# Side-chain substitutions in a minibinder against a universal stress protein

The target was a universal stress protein from Bacilli, possibly a single domain of it. The site comprised its N-terminal segment, a nearby helix, and its C-terminal strand with the helix and loop preceding it.

Target sequence: MFSFYSRIVVAYDGSDLGKKALEMAKSLAKQDEKVEVHVLHAIYHGFGADYGLYEGFREKEQEKLESILDEAKEVMKDLPNKVDYVVLKGNPSEMILEYSRNRDIDLIIMGSRGLSKIKELVLGSVSYNIVQHAQCPVLIAK

Starting 76-residue binder: DYLIFAFKGEKNGKDATFIIIINKKKVSEDELFRILAKGKKLQDKKIGEALAKKKKDNVEEVLKEFEKALEEYEKQ

The predicted pose of the binder on its target:
């Protein structure tokens, strides 16, 4: 049934909607063990991180990153499929789009919003840009 | 809870984005997978109708619209 897709990306940012996207990706991948799942997390380059002057800040960022990755791994832990966990550094929409093109991704799954609490918007800026520019279908959890 | 499924196609020779809003409470997992499969097929063939910004509570209507679009393309 789901044999039309071979390589799917799910963007995870640690949010509740991002977790819904992870669960959807798991559900879809269960249809065929040959489906590869790429869990992407983009991080912005922090001003202080480049100067090394904020070592405590870097440790805090690393702990948060590890927590986000551990959450994703827990959701996906029983999936027999190939699952890659990828950290991208840069603008989230640009990095996700570039990764997806370079790996022939044929489905992008993401939450409609990140950690923002703006309830009236259908799509956040990242998901809007992905819908506008992706060369493959996009599935958004709302 | 809702899902938004977006894919690209053509309408009247111009690129178009097709958006389907799916009510998860009214769509089984199998029905969802059928929608996703048909959307990819339409995008791969660059065929589509503008279904933008409509809630679809009847999956069979969505699938019927997709099949009609594919049949019209194959007649050309």
């Amino acid at each position: 049934m789901f044999s039309f897709y071979s390589r799917i990306v799910v963007a995870y940012d640690g949010s509740d909607l991002g977790k819904k996207a992870l669960e959807m990706a798991k559900s879809l991948a269960k249809q065929d063990e040959k489906v590869e799942v790429h869990v992407l997390h983009a991080i912005y380059h922090g001003f202080g991180a480049d100067y090394g002057l904020y070592e405590g800040f870097r440790e805090k960022e690393q702990e948060k990153l590890e927590s986000i990755l551990d959450e994703a791994k827990e959701v996906m832990k029983d999936l027999p499929n190939k699952v890659d966990y990828v950290v991208l550094k840069g603008n989230p929409s640009e990095m996700i789009l570039e990764y997806s093109r370079n790996r022939d991704i044929d489905l992008i799954i993401m939450g409609s919003r990140g950690l923002s609490k703006i309830k009236e918007l259908v799509l956040g800026s990242v998901s809007y840009n992905i819908v506008q520019h992706a060369q493959c279908p996009v599935l958004i959890a709302k | 809870d809702y899902l938004i499924f977006a894919f690209k196609g053509e309408k009247n020779g111009k690129d178009a984005t097709f958006i389907i809003i799916i009510n998860k409470k009214k769509v089984s997992e199998d029905e969802l997978f059928r929608i996703l499969a048909k959307g990819k097929k339409l995008q791969d063939k660059k065929i589509g109708e503008a279904l933008a910004k409509k809630k679809k509570d009847n999956v069979e209507e969505v699938l019927k619209e997709f099949e009609k679009a594919l049949e019209e393309y194959e007649k050309q």

All structures and binding outcomes described here were computed, not measured. Each round made substitutions in the parent, the best binder up to that point, and was compared with it.

## The binder's first strand and first helix

In round 1, Phe5Met, Arg34Gln and Leu36Phe were predicted to diminish binding greatly. In the parent, Phe5 lay against target Pro137 and Leu139, Arg34 against target Met1, and Leu36 against target Tyr5, Leu28 and Leu139. The variant could not be placed reliably, leaving the cause unresolved.

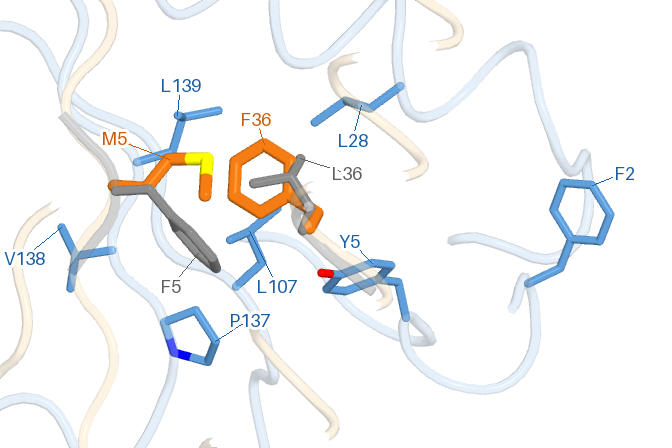
Leu36Phe and Phe5Met near target Tyr5, Leu28, Pro137 and Leu139, with old side chains gray, new ones orange and target residues blue. In every panel, a dashed line is a polar contact in that particular model; some don't hold up in repeat predictions, and the text doesn't count them.

Round 2 combined Asp1Glu with Glu29Arg, which was predicted to diminish binding. Asp1's salt bridge to target Lys20 and Glu29's hydrogen bond to target Ser27 both gave way to glancing contacts. Glutamate preserved the charge at position 1, so side-chain length may have mattered.

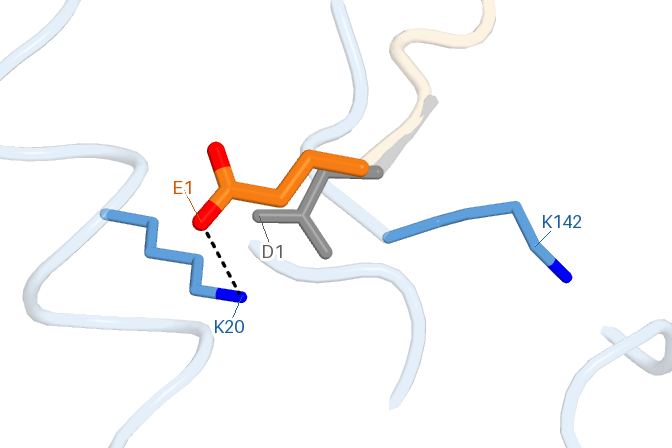
Asp1Glu with target Lys20 and Lys142.

Gly39Ile, in round 3, left predicted binding essentially unchanged and was not retained. Isoleucine reached target Pro137, which glycine had not steadily touched. Losses may have offset this, including binder Phe5's contact with that proline and Leu36's with target Leu139.

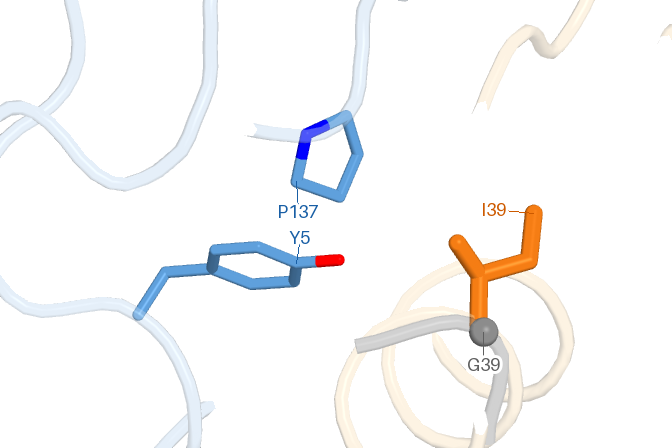
Gly39Ile with target Tyr5 and Pro137.

Round 4 tested Lys8Arg, and it was predicted to diminish binding. Lysine had hydrogen-bonded to the backbone of target Val131 and Gln132, whereas arginine reached only Gln132. Lysine's compact amino group probably suited this helix end better.

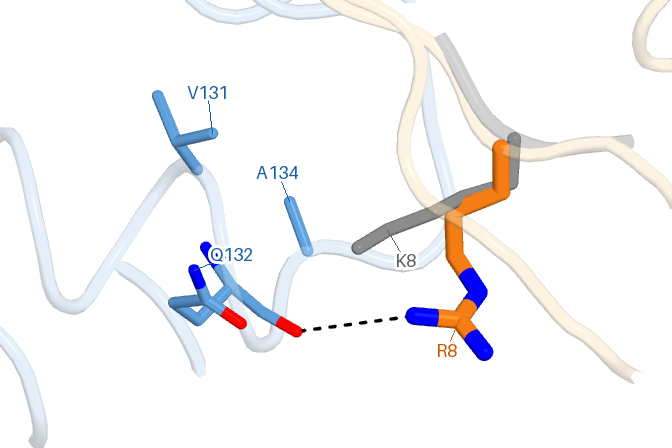
Lys8Arg with target Val131, Gln132 and Ala134.

Leu3Gln and Ala6Leu, in round 5, were predicted to diminish binding sharply. Leu3 had covered target Met24, Leu139 and Ala141, while Ala6 had touched target Val131 and paired with the backbone of Val138. No dependable complex emerged, though a polar group on that hydrophobic patch and crowding at position 6 were both plausible causes.

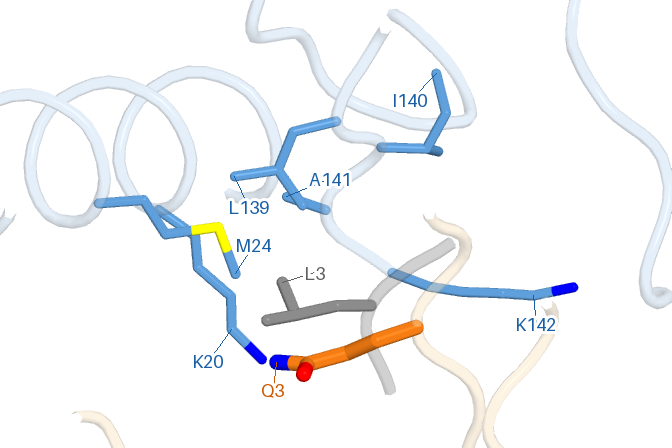
Leu3Gln with target Met24, Leu139 and Ala141.

## The binder's helix and the interface margins

Round 6 introduced Gln43Met, which was predicted to diminish binding. Methionine still rested on target Cys136 and Pro137 but could not reproduce glutamine's hydrogen bond to the backbone of target Gln135. Packing alone apparently did not compensate.

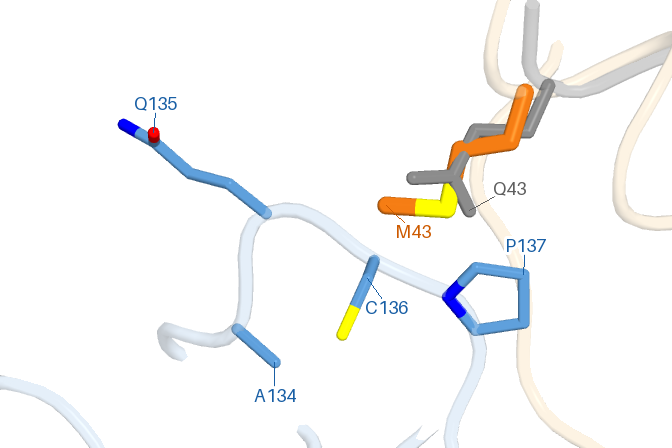
Gln43Met with target Gln135, Cys136 and Pro137.

In round 7, Phe33Lys with Val59Ala was predicted to diminish binding. Phe33 had touched target Leu28 and Gln31, and lysine kept only Gln31, perhaps because a charged side chain suited this largely nonpolar surface poorly. Position 59 made no lasting target contact in either form, although an effect on the binder's fold remained possible.

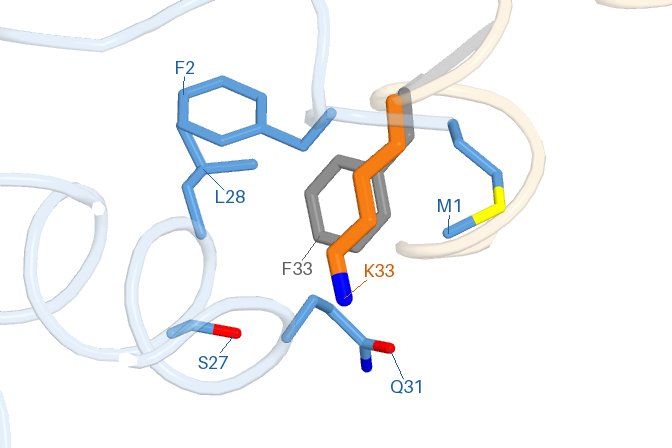
Phe33Lys with target Leu28 and Gln31.

Round 8 brought together Ile21Glu, Gln43Asn and Leu51Glu. The set was predicted to boost binding greatly and became the parent. On the binder's second strand, Glu21 formed a salt bridge with target Lys142, where isoleucine had made no stable contact. The shorter Asn43 preserved glutamine's hydrogen bond and packing, and Glu51, in a loop, only grazed target Gln135. Binder Tyr2 and Ile4 also gained packing against target Lys142. The new charge pair was a plausible contributor, but no substitution was tested alone.

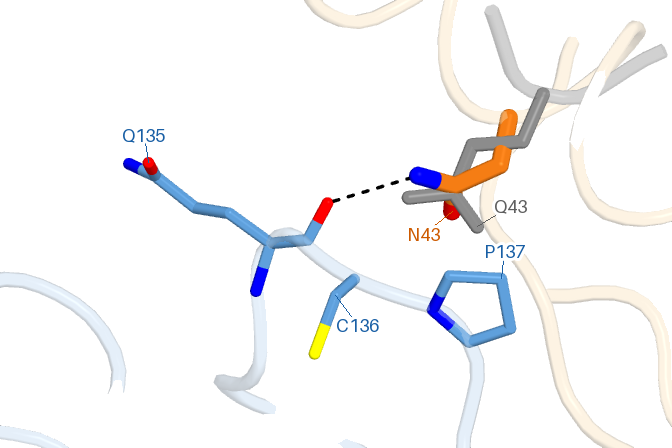
Gln43Asn with target Gln135, Cys136 and Pro137.

Lys53Val and Tyr73Gln followed in round 9 and were predicted to diminish binding. Valine, on the third strand, made new contacts with target Ile118, Lys119 and Leu121, while position 73 stayed clear of the target. Binder Tyr2 lost its packing against target Lys142, but the contacts did not clearly explain the decline.

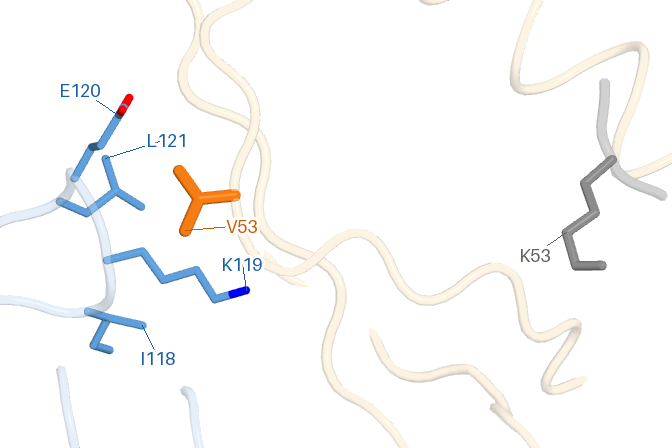
Lys53Val with target Ile118, Lys119 and Leu121, the old binder laid onto the new pose.

In round 10, Gly39Ile paired with Lys41Met was predicted to boost binding, and both were carried forward. Ile39 settled against target Pro137, which glycine had only brushed, while Met41 gave up lysine's contact with target Phe4. Binder Leu32 gained target Leu28, although Leu3 and Phe5 lost some packing. Since Gly39Ile had been neutral in an earlier parent, the gain could have reflected Met41, the altered background or their combination.

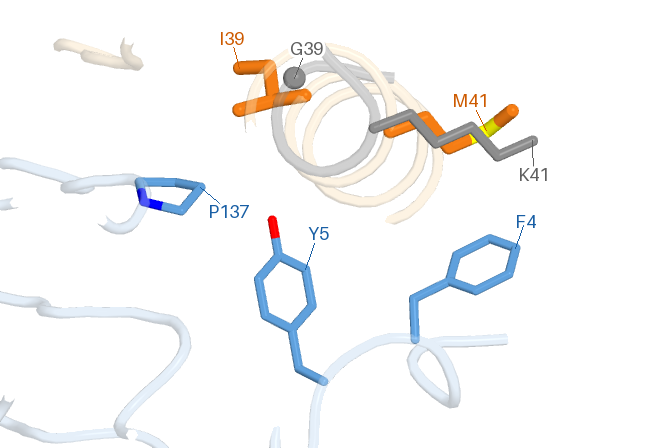
Gly39Ile and Lys41Met with target Phe4, Tyr5 and Pro137.

## The paired strands and adjoining helix

Round 11 tested Asp1Ser, Tyr2Lys and Leu3Tyr, which together were predicted to diminish binding. Ser1 lacked the salt bridge to target Lys20. Lys2 kept tyrosine's backbone pairing with target Lys142 but not its packing, and binder Glu21 lost its salt bridge there. Tyr3 touched target Leu139 as well as Met24, yet a more positive binder terminus probably matched the two target lysines poorly.

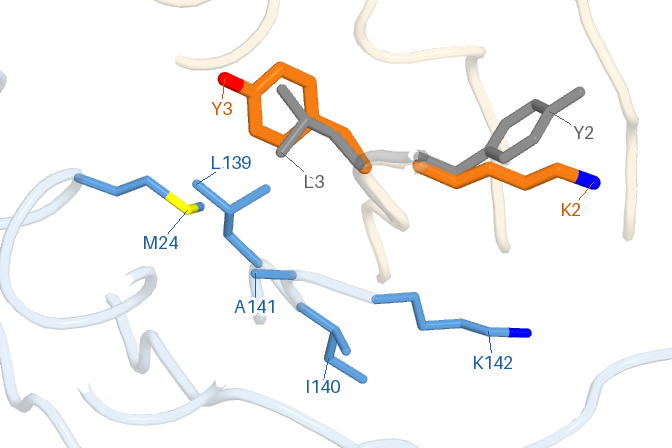
Leu3Tyr and Tyr2Lys with target Met24, Leu139 and Lys142.

Asp1Gln, Ala6Leu and Lys8Met were predicted to diminish binding severely in round 12. Gln1 lost the salt bridge to target Lys20, Leu6 pressed against target Val138 without alanine's backbone hydrogen bonding, and Met8 traded lysine's hydrogen bonds for packing at target Ala134 and Gln135. Any of these polar losses could have contributed.

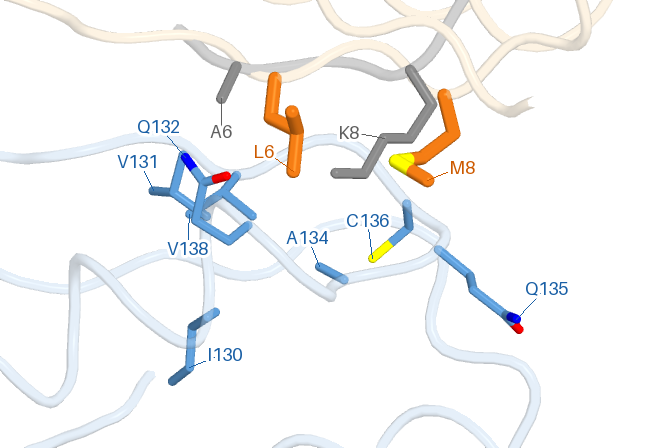
Ala6Leu and Lys8Met with target Val131, Gln132, Gln135 and Val138.

Round 13 combined Phe5Met and Lys8Ser, a pair predicted to diminish binding markedly. Met5 retained the contact with target Leu139. The short Ser8 bonded to the backbone of target Ala134 instead of Val131 and Gln132, and binder Asn43 lost its hydrogen bond to target Gln135, suggesting a looser hold on this loop.

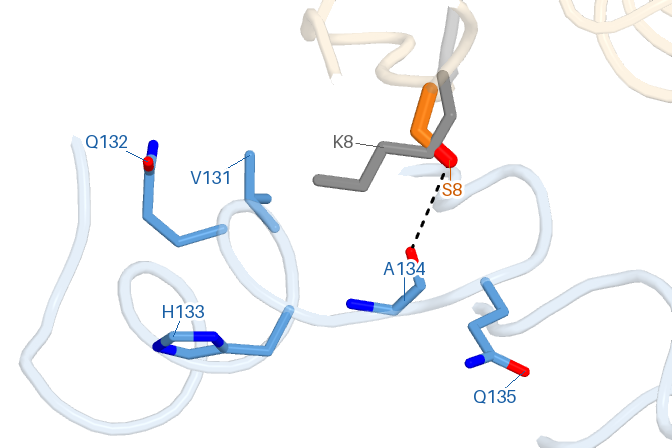
Lys8Ser with target Val131, Gln132 and Ala134.

Phe33Ile, in round 14, was predicted to boost binding and was retained. Isoleucine kept target Gln31 and exchanged Leu28 for the target's N-terminal Met1 and Phe2. Binder Leu3 regained target Leu139, and Glu29 added a hydrogen bond to target Gln31. A smaller, still hydrophobic side chain may have let the helix sit more snugly.

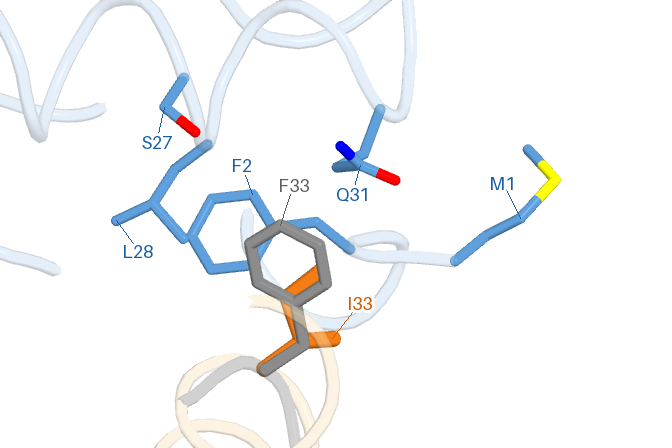
Phe33Ile with target Met1, Phe2, Leu28 and Gln31.

In round 15, Tyr2Phe, Phe5Leu and Asn43Gln were predicted to diminish binding greatly. The binder's Phe2 kept backbone pairing with target Lys142 but lost tyrosine's packing, while Leu5 still touched target Leu139. Gln43 merely skimmed target Pro137, without the hydrogen bond to Gln135, and binder Asp1 lost its salt bridge. Glutamine had formed that hydrogen bond in the starting design, so its fit seemed to depend on context.

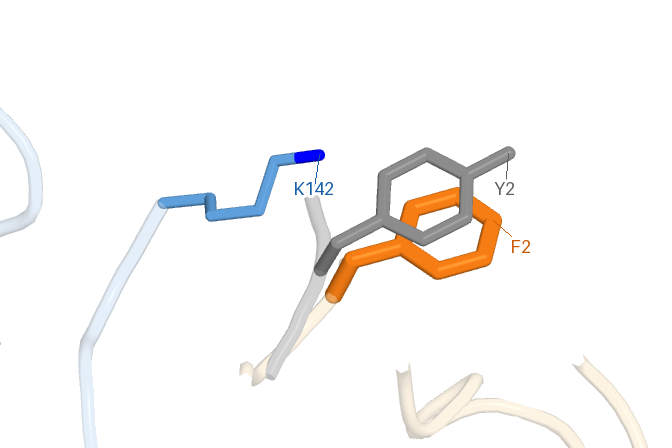
Tyr2Phe with target Lys142.

Leu3Met with Phe5His, in round 16, was predicted to diminish binding steeply. The binder shifted, and both positions left target Leu139. Met3 paired with target Ile140 and His5 with target Val138, the former partners of binder Ile4 and Ala6. This suggested that the strand had slipped by one residue, perhaps because histidine suited the hydrophobic patch poorly.

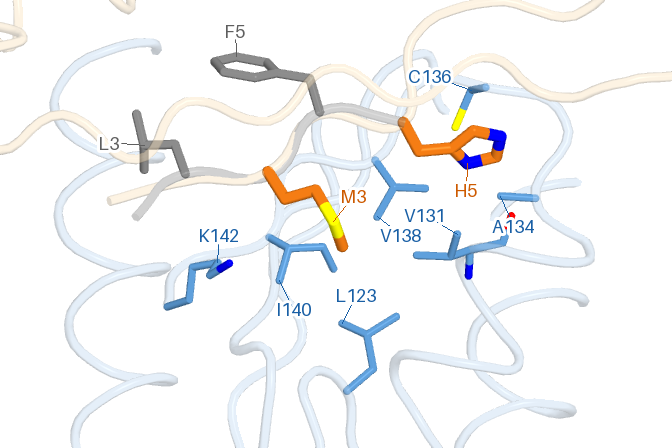
Leu3Met and Phe5His with target Val131, Val138 and Ile140.

## The resulting design

The best design came from round 14 and carried Ile21Glu, Phe33Ile, Gly39Ile, Lys41Met, Gln43Asn and Leu51Glu. It was predicted to bind far better than the starting design, with a confidently modelled interface.

Final sequence: DYLIFAFKGEKNGKDATFIIEINKKKVSEDELIRILAKIKMLNDKKIGEAEAKKKKDNVEEVLKEFEKALEEYEKQ

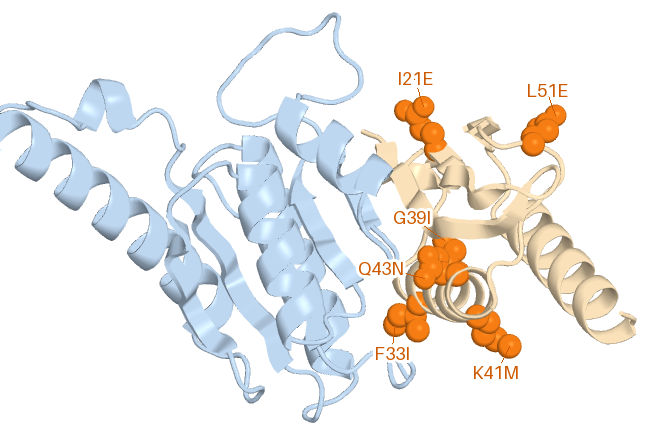
The whole final complex, with the target pale blue, the binder pale orange and side chains that differ from the start as orange spheres.

## What the target wants from a binder

The predictions favored a binder strand whose positions 2, 4 and 6 paired with the backbone of target Lys142, Ile140 and Val138. It worked best with a small residue at 6 and hydrophobic Leu3 and Phe5 over target Met24 and Leu139. Every variant replacing Phe5 or Ala6 fared far worse, although each included other substitutions.

On the binder's helix, the predictions favored nonpolar residues at 32, 33, 36 and 37 against the target's N-terminus and Leu28, notably isoleucine at 33. Ile39 covered target Pro137, with no established benefit of its own.

At the margins, the favored binder residues were acidic Asp1 and Glu21 facing target Lys20 and Lys142, with Lys8 and an amide at 43 donating hydrogen bonds to the target backbone at Val131, Gln132 and Gln135. The predictions argued against trading these polar contacts for packing, adding positive charge near the two target lysines, or placing polar side chains on the hydrophobic patch.